# Mutating a minibinder against a Streptomyces carrier domain-containing protein

The target is a carrier domain-containing protein from Streptomyces, and the sequence used here may be a single domain of it.

Target sequence: MSMPVETTAEAVHELIRAELVDLGIPRETIAPDTKFDTMEIDSLDVADLMTTIKRQYGVDIRRAELADVTIGELVDRIVSSTSC

Starting binder, 87 residues: PSEEEMLEFMAQPAVIRIVAKWMRRRGEEPSGASIARAFMEMLRAAESDEGWRRLVRELKRDVRSEKNPELREAEKKYLEKLMEMLQ

In silico complex, binder last:
């Protein structure tokens, strides 16, 4: 994929929040310090989210990498991977 | 993915069940010959961002509606694999 996408922490966070809301997670519970494990997301929905991130930002994130990871940490990884 | 990987994937009983449900929702009765064509049609429908979101939503619903827990888990596993293949 050769198309550049402007990537800011705010934009990435909003995409992830929107996807989590679409999966049924209450918007008010989604914060940078929220841990992924606490949201009890079905593995099928996790795969859906990771694939969406790959299609949008070209970033491969393995499910094992989400263990004990906050939303903010995930956002930072995505921004760092696409900042070049 | 390679043509060989695609053919092996399409031969999985769970994948066949996923495709058959997708076909029936569209008013088509599945057959041995039509399953492969329908699978390719599914892949094409997922090329656009809008098509991808619609397909995933529909297939997740189908998998979750399966009453047999063994079939449901197999379909879930292969839907996850399908999503990885299409990214």
């Amino acid at each position: 994929m050769s198309m550049p996408v402007e990537t800011t922490a705010e934009a990435v966070h909003e995409l992830i929040r929107a996807e989590l809301v679409d999966l049924g997670i209450p918007r008010e519970t989604i914060a940078p310090d929220t841990k992924f494990d606490t949201m009890e997301i079905d593995s099928l929905d996790v795969a859906d989210l990771m694939t969406t991130i790959k299609r949008q930002y070209g970033v491969d994130i393995r499910r094992a990498e989400l263990a004990d990871v906050t939303i903010g940490e995930l956002v930072d990884r995505i921004v760092s991977s696409t900042s070049c | 993915p390679s043509e060989e990987e695609m053919l092996e994937f399409m031969a999985q009983p769970a994948v066949i069940r996923i495709v058959a449900k997708w076909m029936r929702r569209r008013g088509e009765e599945p057959s041995g010959a039509s399953i492969a064509r329908a699978f390719m049609e599914m892949l094409r429908a997922a090329e656009s961002d809008e098509g991808w979101r619609r397909l995933v939503r529909e297939l997740k619903r189908d998998v979750r509606s399966e009453k047999n827990p063994e079939l449901r888990e197999a379909e879930k596993k292969y839907l996850e694999k399908l999503m990885e293949m299409l990214q």

The site on the target is mostly helical. Acidic Asp42, Asp45 and Asp48 lie alongside Ser43 and the nonpolar Leu44 and Ala47. Further along come Thr51, Thr52, Lys54 and Arg55, while another helical stretch supplies Glu19, Asp22 and Leu23.

Every structure and outcome here is a computational prediction, not a laboratory measurement. Mutations are always in the binder, and each variant is compared with the baseline, the best design up to that point.

## p.Lys76Tyr

Does p.Lys76Tyr reduce predicted binding to the target?

Result: Yes, it reduces it greatly. In helix 5, Lys76 forms a salt bridge with target Asp42 and a hydrogen bond with target Ser43. Tyrosine still touches target Leu44 and hydrogen-bonds to Asp42, but gives up the charge and the Ser43 bond. Binder Glu80 also loses its bond to the Leu44 backbone. A flexible, positive side chain probably suits this acidic patch better than a ring.

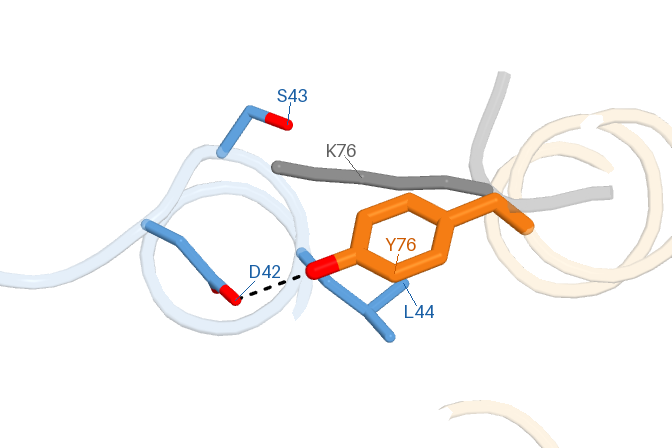
Close-up of p.Lys76Tyr, with the old side chain in gray, the new one in orange, and target Asp42, Ser43 and Leu44 in blue. In every panel, a dashed line is a polar contact in that particular model; the description keeps to bonds found in a majority of the models.

## p.Ser48Glu, p.Leu79Lys, p.Glu80Ile and p.Gln87Glu

Does binding survive these four mutations intact?

Result: No, it is predicted to weaken sharply, and the binder cannot be placed with confidence. In the baseline's helix 5, Leu79 rests against target Leu44 and Glu80 hydrogen-bonds to target Ser43. Adding charge to the first contact and removing the polar group from the second could both hurt, though the two new loop glutamates may share the blame.

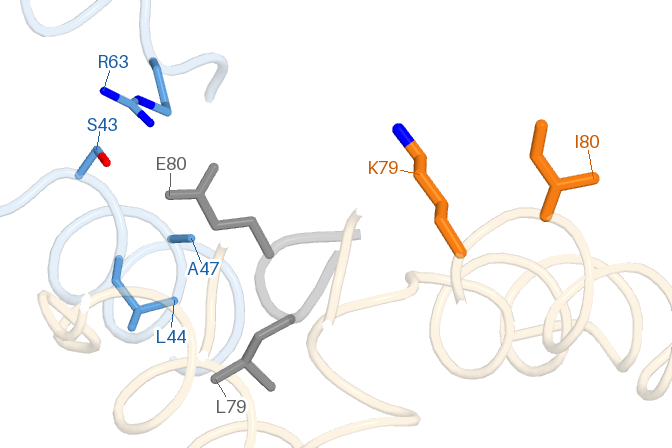
Mutations p.Glu80Ile and p.Leu79Lys, overlaid on the baseline pose beside target Ser43, Leu44, Ala47 and Arg63.

## p.Gln87Ser

Would p.Gln87Ser be considered an affinity-maturing change?

Result: Yes, it raises predicted affinity, and this variant becomes the baseline. The binder's last residue lies against target Thr51 and Lys54 as either glutamine or serine, so the contacts do not explain the gain. A smaller side chain may simply fit more easily at this edge.

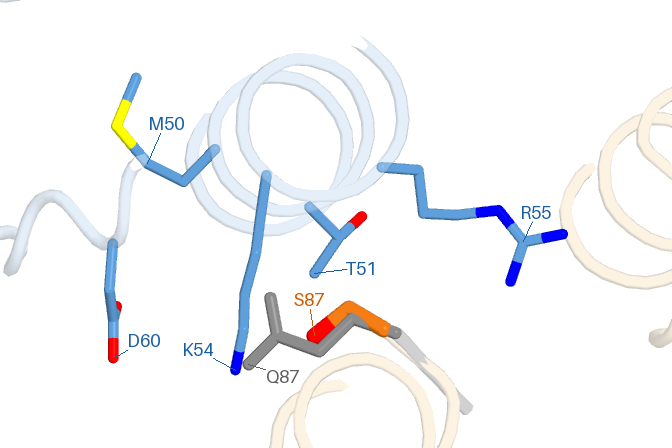
Mutation p.Gln87Ser, with nearby target residues including Thr51, Lys54 and Arg55.

## p.Met83Ile

How would binding shift if the binder took on p.Met83Ile?

Result: It is predicted to stay about level, so methionine is kept. From helix 5, Met83 reaches target Leu44, Ala47 and Asp48, whereas the shorter, branched isoleucine meets Ala47 and Thr51. Binder Glu84 gains a salt bridge with target Arg63, while binder Lys76 loses its bond to target Ser43. These changes may cancel out.

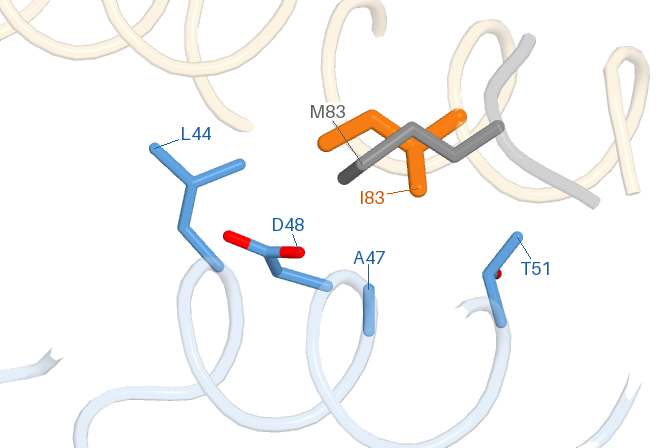
Mutation p.Met83Ile among target Leu44, Ala47, Asp48 and Thr51.

## p.Asp49Trp, p.Arg53His, p.Lys60Arg and p.Met83Gln

Does this combination improve binding to the target?

Result: No, it makes predicted binding far worse, leaving no reliable model of the complex. Three mutations alter salt-bridging residues in helix 4: Asp49 pairs with target Arg55, Arg53 with target Glu19, and Lys60 with target Asp45 and Asp48. The fourth puts a polar amide where Met83 provides nonpolar packing. Their individual effects cannot be separated.

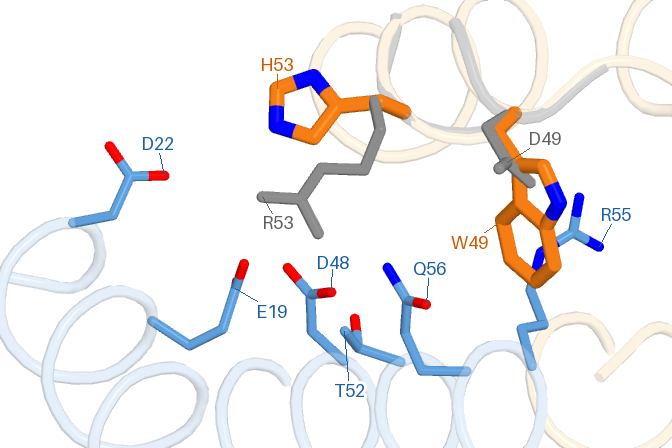
Mutations p.Asp49Trp and p.Arg53His, overlaid on the baseline pose near target Glu19, Asp22, Thr52 and Arg55.

## p.Asp49Ala, p.Trp52Tyr, p.Arg53Lys and p.Lys76Arg

Do these mutations bring about stronger binding than the baseline's?

Result: Yes, stronger binding is predicted, and all four join Ser87 in the new baseline. In helix 4, Tyr52 keeps tryptophan's contacts with target Thr51 and Arg55, drops the one with target Thr52, and adds a hydrogen bond to target Asp48. Lys53 preserves the salt bridge to target Glu19, while Ala49 gives up the one to Arg55.

Arg76 holds on to target Ser43 and Leu44 but no longer bridges to Asp42. Elsewhere, binder Ser48 gains a backbone hydrogen bond with Arg55, binder Val56 and Val63 settle against Asp48 and Leu44 respectively, and binder Glu80 loses its bond to the Leu44 backbone. Helix 4 may now sit more snugly, but no single mutation can take the credit.

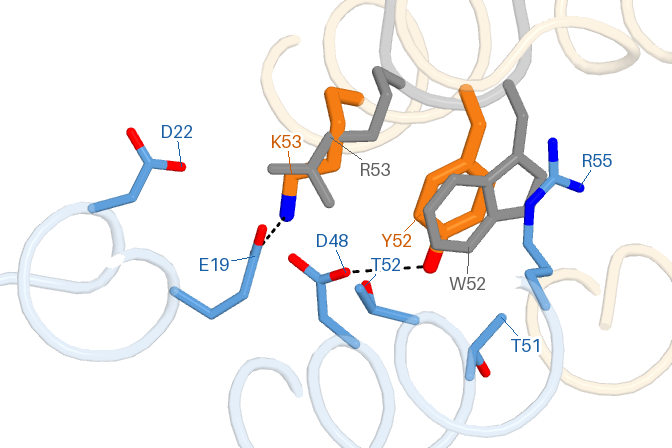
Mutations p.Trp52Tyr and p.Arg53Lys near target Glu19, Asp48, Thr51 and Arg55.

## p.Met6Leu, p.Lys53Phe, p.Glu80Val and p.Ser87Gln

Does this set of mutations reduce binding to the target?

Result: Yes, predicted binding falls steeply, and the binder's placement becomes uncertain. Phe53 cannot form a salt bridge with target Glu19, and the Val80 side chain cannot hydrogen-bond to target Ser43. Gln87 reverses an earlier gain, while Met6, in helix 1, has no stable target contact to lose. Several costs may add up.

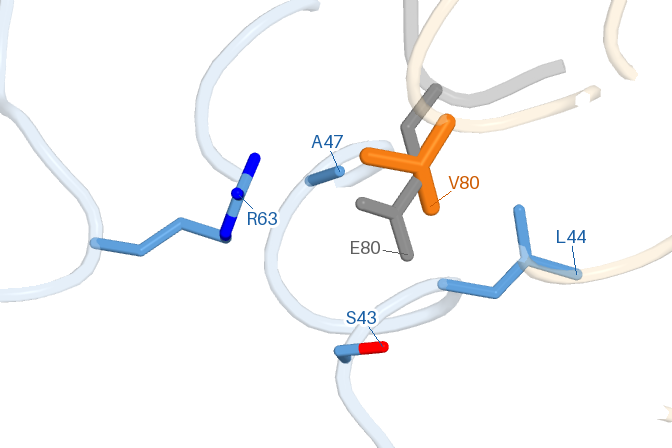
Mutation p.Glu80Val beside target Ser43, Leu44, Ala47 and Arg63.

## p.Glu80Val

Does binding survive p.Glu80Val alone?

Result: No, modelled binding weakens greatly. Glu80 hydrogen-bonds to target Ser43 and lies against Ser43, Leu44 and Ala47, whereas valine reaches only Ala47. Two other hydrogen bonds disappear, from binder Tyr52 to target Asp48 and from binder Met83 to target Thr51. Glutamate's length and polar tip apparently help seat the wider interface.

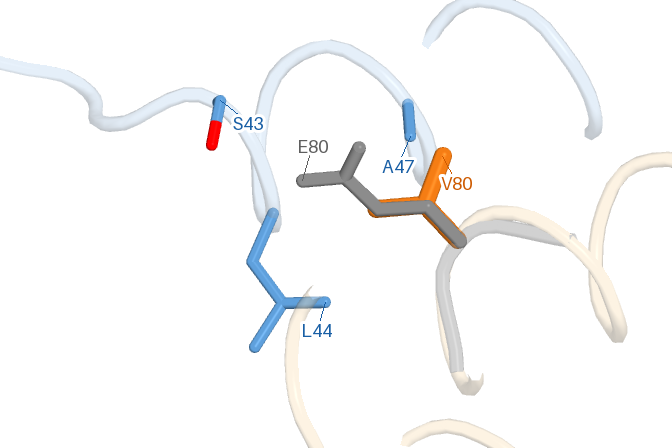
Mutation p.Glu80Val with target Ser43, Leu44 and Ala47.

## p.Gln12Glu

Would p.Gln12Glu count as an affinity-maturing change?

Result: No, computed affinity stays about flat, and the baseline keeps Gln12. Neither residue at this loop position makes lasting contact with the target, which probably explains why the added negative charge matters little.

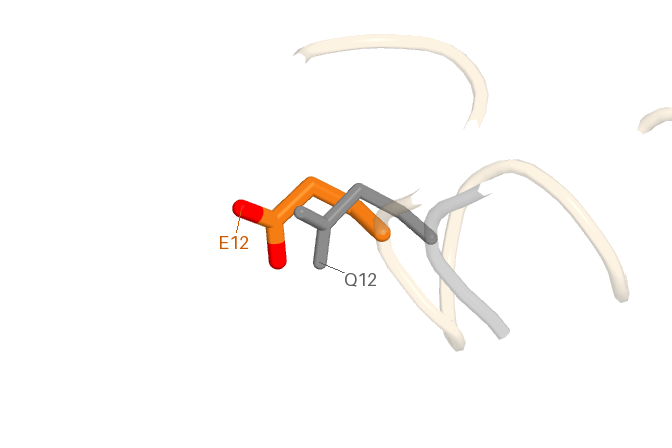
Mutation p.Gln12Glu, with no target residue close enough to draw.

## p.Ala46Glu, p.Arg57Tyr, p.Lys60Asn and p.Met83Val

How would binding shift if the binder took on these four mutations?

Result: It would be expected to weaken severely, and no dependable arrangement of the complex emerges. Short, neutral asparagine cannot reproduce Lys60's salt bridges to target Asp45 and Asp48, making it a plausible cause. However, the variant also shortens Met83, replaces Ala46 in helix 3, which has a backbone hydrogen bond with target Arg55, and changes Arg57, which only grazes target Asp22.

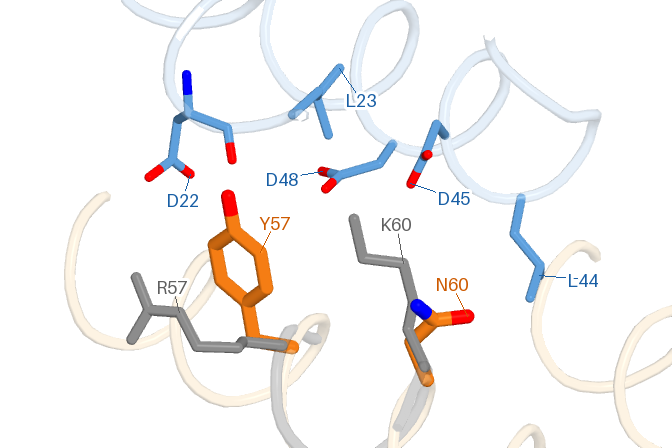
Mutations p.Lys60Asn and p.Arg57Tyr, overlaid on the baseline pose near target Asp22, Leu44, Asp45 and Asp48.

## p.Met83Ile on the current baseline

Does p.Met83Ile improve binding in this newer setting?

Result: No, it is again predicted to be roughly neutral, and Met83 stays. Isoleucine trades packing against target Leu44 and Asp48 for Thr51, keeping the Ala47 contact and the backbone hydrogen bond to Thr51. Binder Lys60 gains packing against Asp48 as binder Val63 leaves Leu44. Position 83 seems to accept either hydrophobic shape.

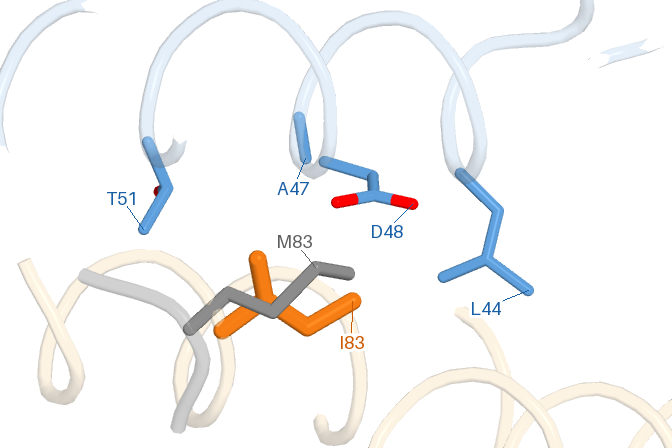
Mutation p.Met83Ile beside target Leu44, Ala47, Asp48 and Thr51.

## p.Ser87Trp

Does p.Ser87Trp bring about stronger binding than the baseline's?

Result: No, predicted binding is much weaker. Tryptophan gives up serine's packing against target Thr51 and Lys54 and makes a backbone hydrogen bond with target Arg55. Binder Met83 and Glu84 gain contacts, but binder Leu86 loses its own bond to Arg55, and binder Val56 leaves target Asp48. With serine outperforming both glutamine and tryptophan, this position appears to prefer a small residue.

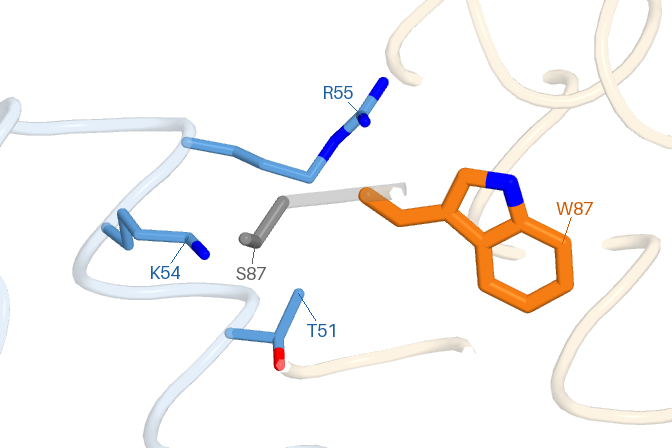
Mutation p.Ser87Trp with target Thr51, Lys54 and Arg55.

## p.Lys67Pro

Does p.Lys67Pro reduce binding to the target?

Result: Yes, it reduces computed binding. Position 67 has no consistent target contact before or after, so contacts offer no explanation. It lies in the loop between helices 4 and 5, where proline's rigid backbone might disturb how the two binding helices align.

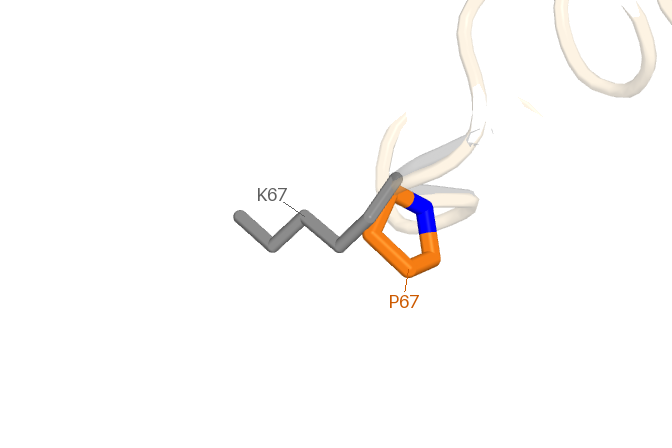
Mutation p.Lys67Pro, with no target residue near enough to show.

## p.Tyr78Lys

Does binding survive p.Tyr78Lys intact?

Result: No, it is predicted to weaken drastically, with no trustworthy placement on the target. Tyr78 sits in helix 5 without steadily touching the target, so a lost direct contact does not account for this. Its ring may support the binder's own fold in a way that charged lysine cannot.

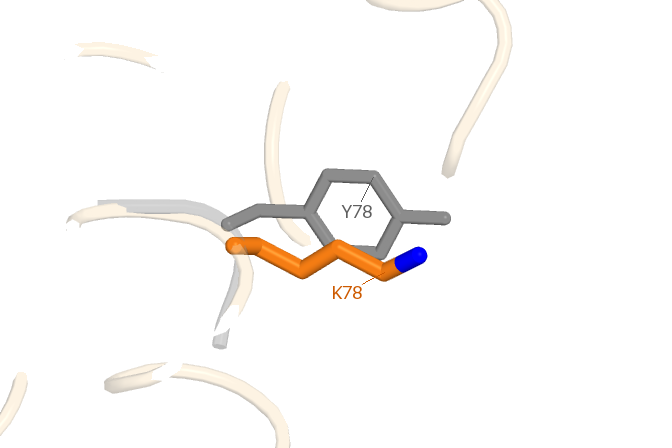
Mutation p.Tyr78Lys, overlaid on the baseline pose, with no target residue in drawing range.

## p.Ala46Ile, p.Tyr52Phe, p.Val63Asn and p.Leu86Ile

Would this combination be considered affinity-maturing?

Result: No, it badly erodes predicted affinity and leaves the complex poorly defined. Phe52 lacks the hydroxyl for bonding to target Asp48, and Asn63 makes a nonpolar contact with target Leu44 polar. Binder Ala46 and Leu86 both form backbone hydrogen bonds with target Arg55, which branched isoleucines might distort. Any of these could contribute.

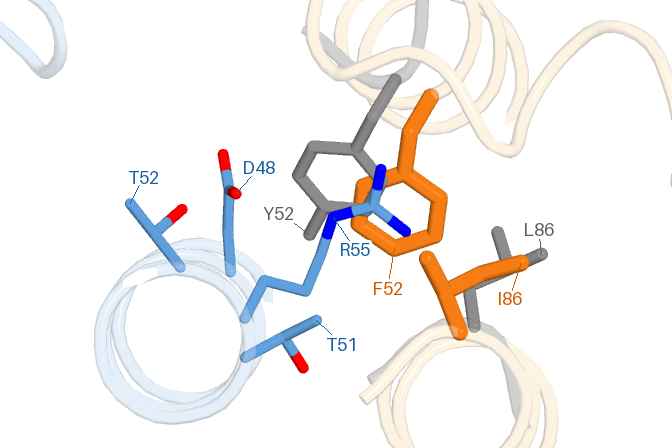
Mutations p.Tyr52Phe and p.Leu86Ile, overlaid on the baseline pose beside target Asp48, Thr51, Thr52 and Arg55.

## p.Lys53Gln, p.Leu79Phe, p.Glu80Tyr and p.Leu86Tyr

How would binding shift with these four mutations?

Result: It would be expected to weaken greatly, and the binder finds no convincing position. Gln53 removes the charge that pairs with target Glu19. Helix 5 receives three aromatic rings, two of them where Leu79 and Glu80 meet target Leu44. Crowding there is plausible, although no mutation's effect is isolated.

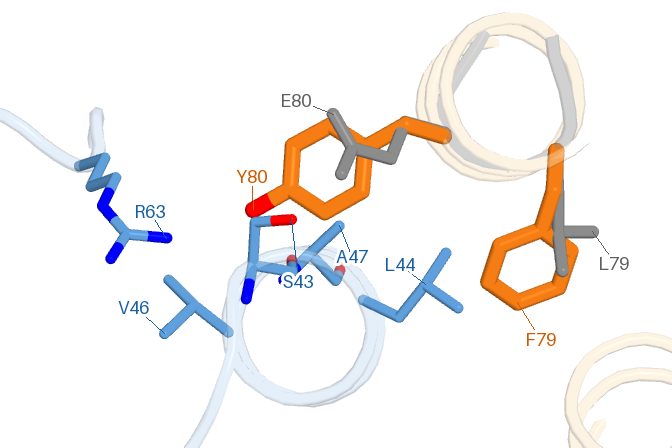
Mutations p.Glu80Tyr and p.Leu79Phe, overlaid on the baseline pose near target Ser43, Leu44, Ala47 and Arg63.

## p.Ala38Gly

Does p.Ala38Gly improve binding to the target?

Result: No, it makes modelled binding worse. Position 38 in helix 3 has no persistent target contact, yet backbone hydrogen bonds vanish between binder Ser48 and target Arg55 and between binder Met83 and target Thr51. Glycine favors helices less than alanine does, so it may loosen the scaffold behind the interface.

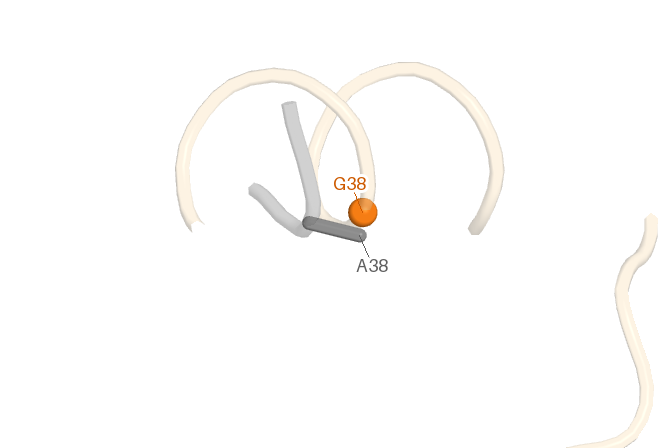
Mutation p.Ala38Gly, with no target residue close enough to appear.

## The best design and what the target favors

The best design carries p.Asp49Ala, p.Trp52Tyr, p.Arg53Lys, p.Lys76Arg and p.Gln87Ser. It is predicted to bind far better than the starting design, with a confidently modelled interface.

Final binder: PSEEEMLEFMAQPAVIRIVAKWMRRRGEEPSGASIARAFMEMLRAAESAEGYKRLVRELKRDVRSEKNPELREAERKYLEKLMEMLS

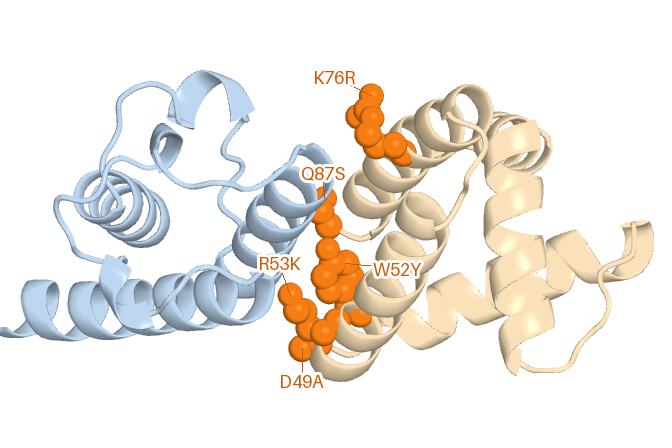
The whole final complex, with the target in pale blue, the binder in pale orange, and side chains that differ from the start as orange spheres.

The predictions favor an interface carried by binder helices 4 and 5. Positive side chains meet the target's acids: Lys53 pairs with Glu19, Lys60 with Asp45 and Asp48, and Arg64 with Asp42 and Asp45. Hydrophobic binder residues Val63, Leu79 and Met83 gather around target Leu44, with isoleucine tolerated at 83. Glu80 and a long, positive residue at binder position 76 hydrogen-bond to target Ser43.

At the other end, the predictions favor small Ser87 against target Thr51 and Lys54, and backbone hydrogen bonds with target Arg55. Binder Tyr52 combines packing with a bond to target Asp48, though its benefit is seen only alongside other mutations.

The predictions argue against tyrosine at 76, valine at 80, bulk at 87 and, less certainly, removing the charge at 53 or 60. They also favor preserving Ala38, Lys67 and Tyr78, which may help hold the binder in shape without steadily touching the target.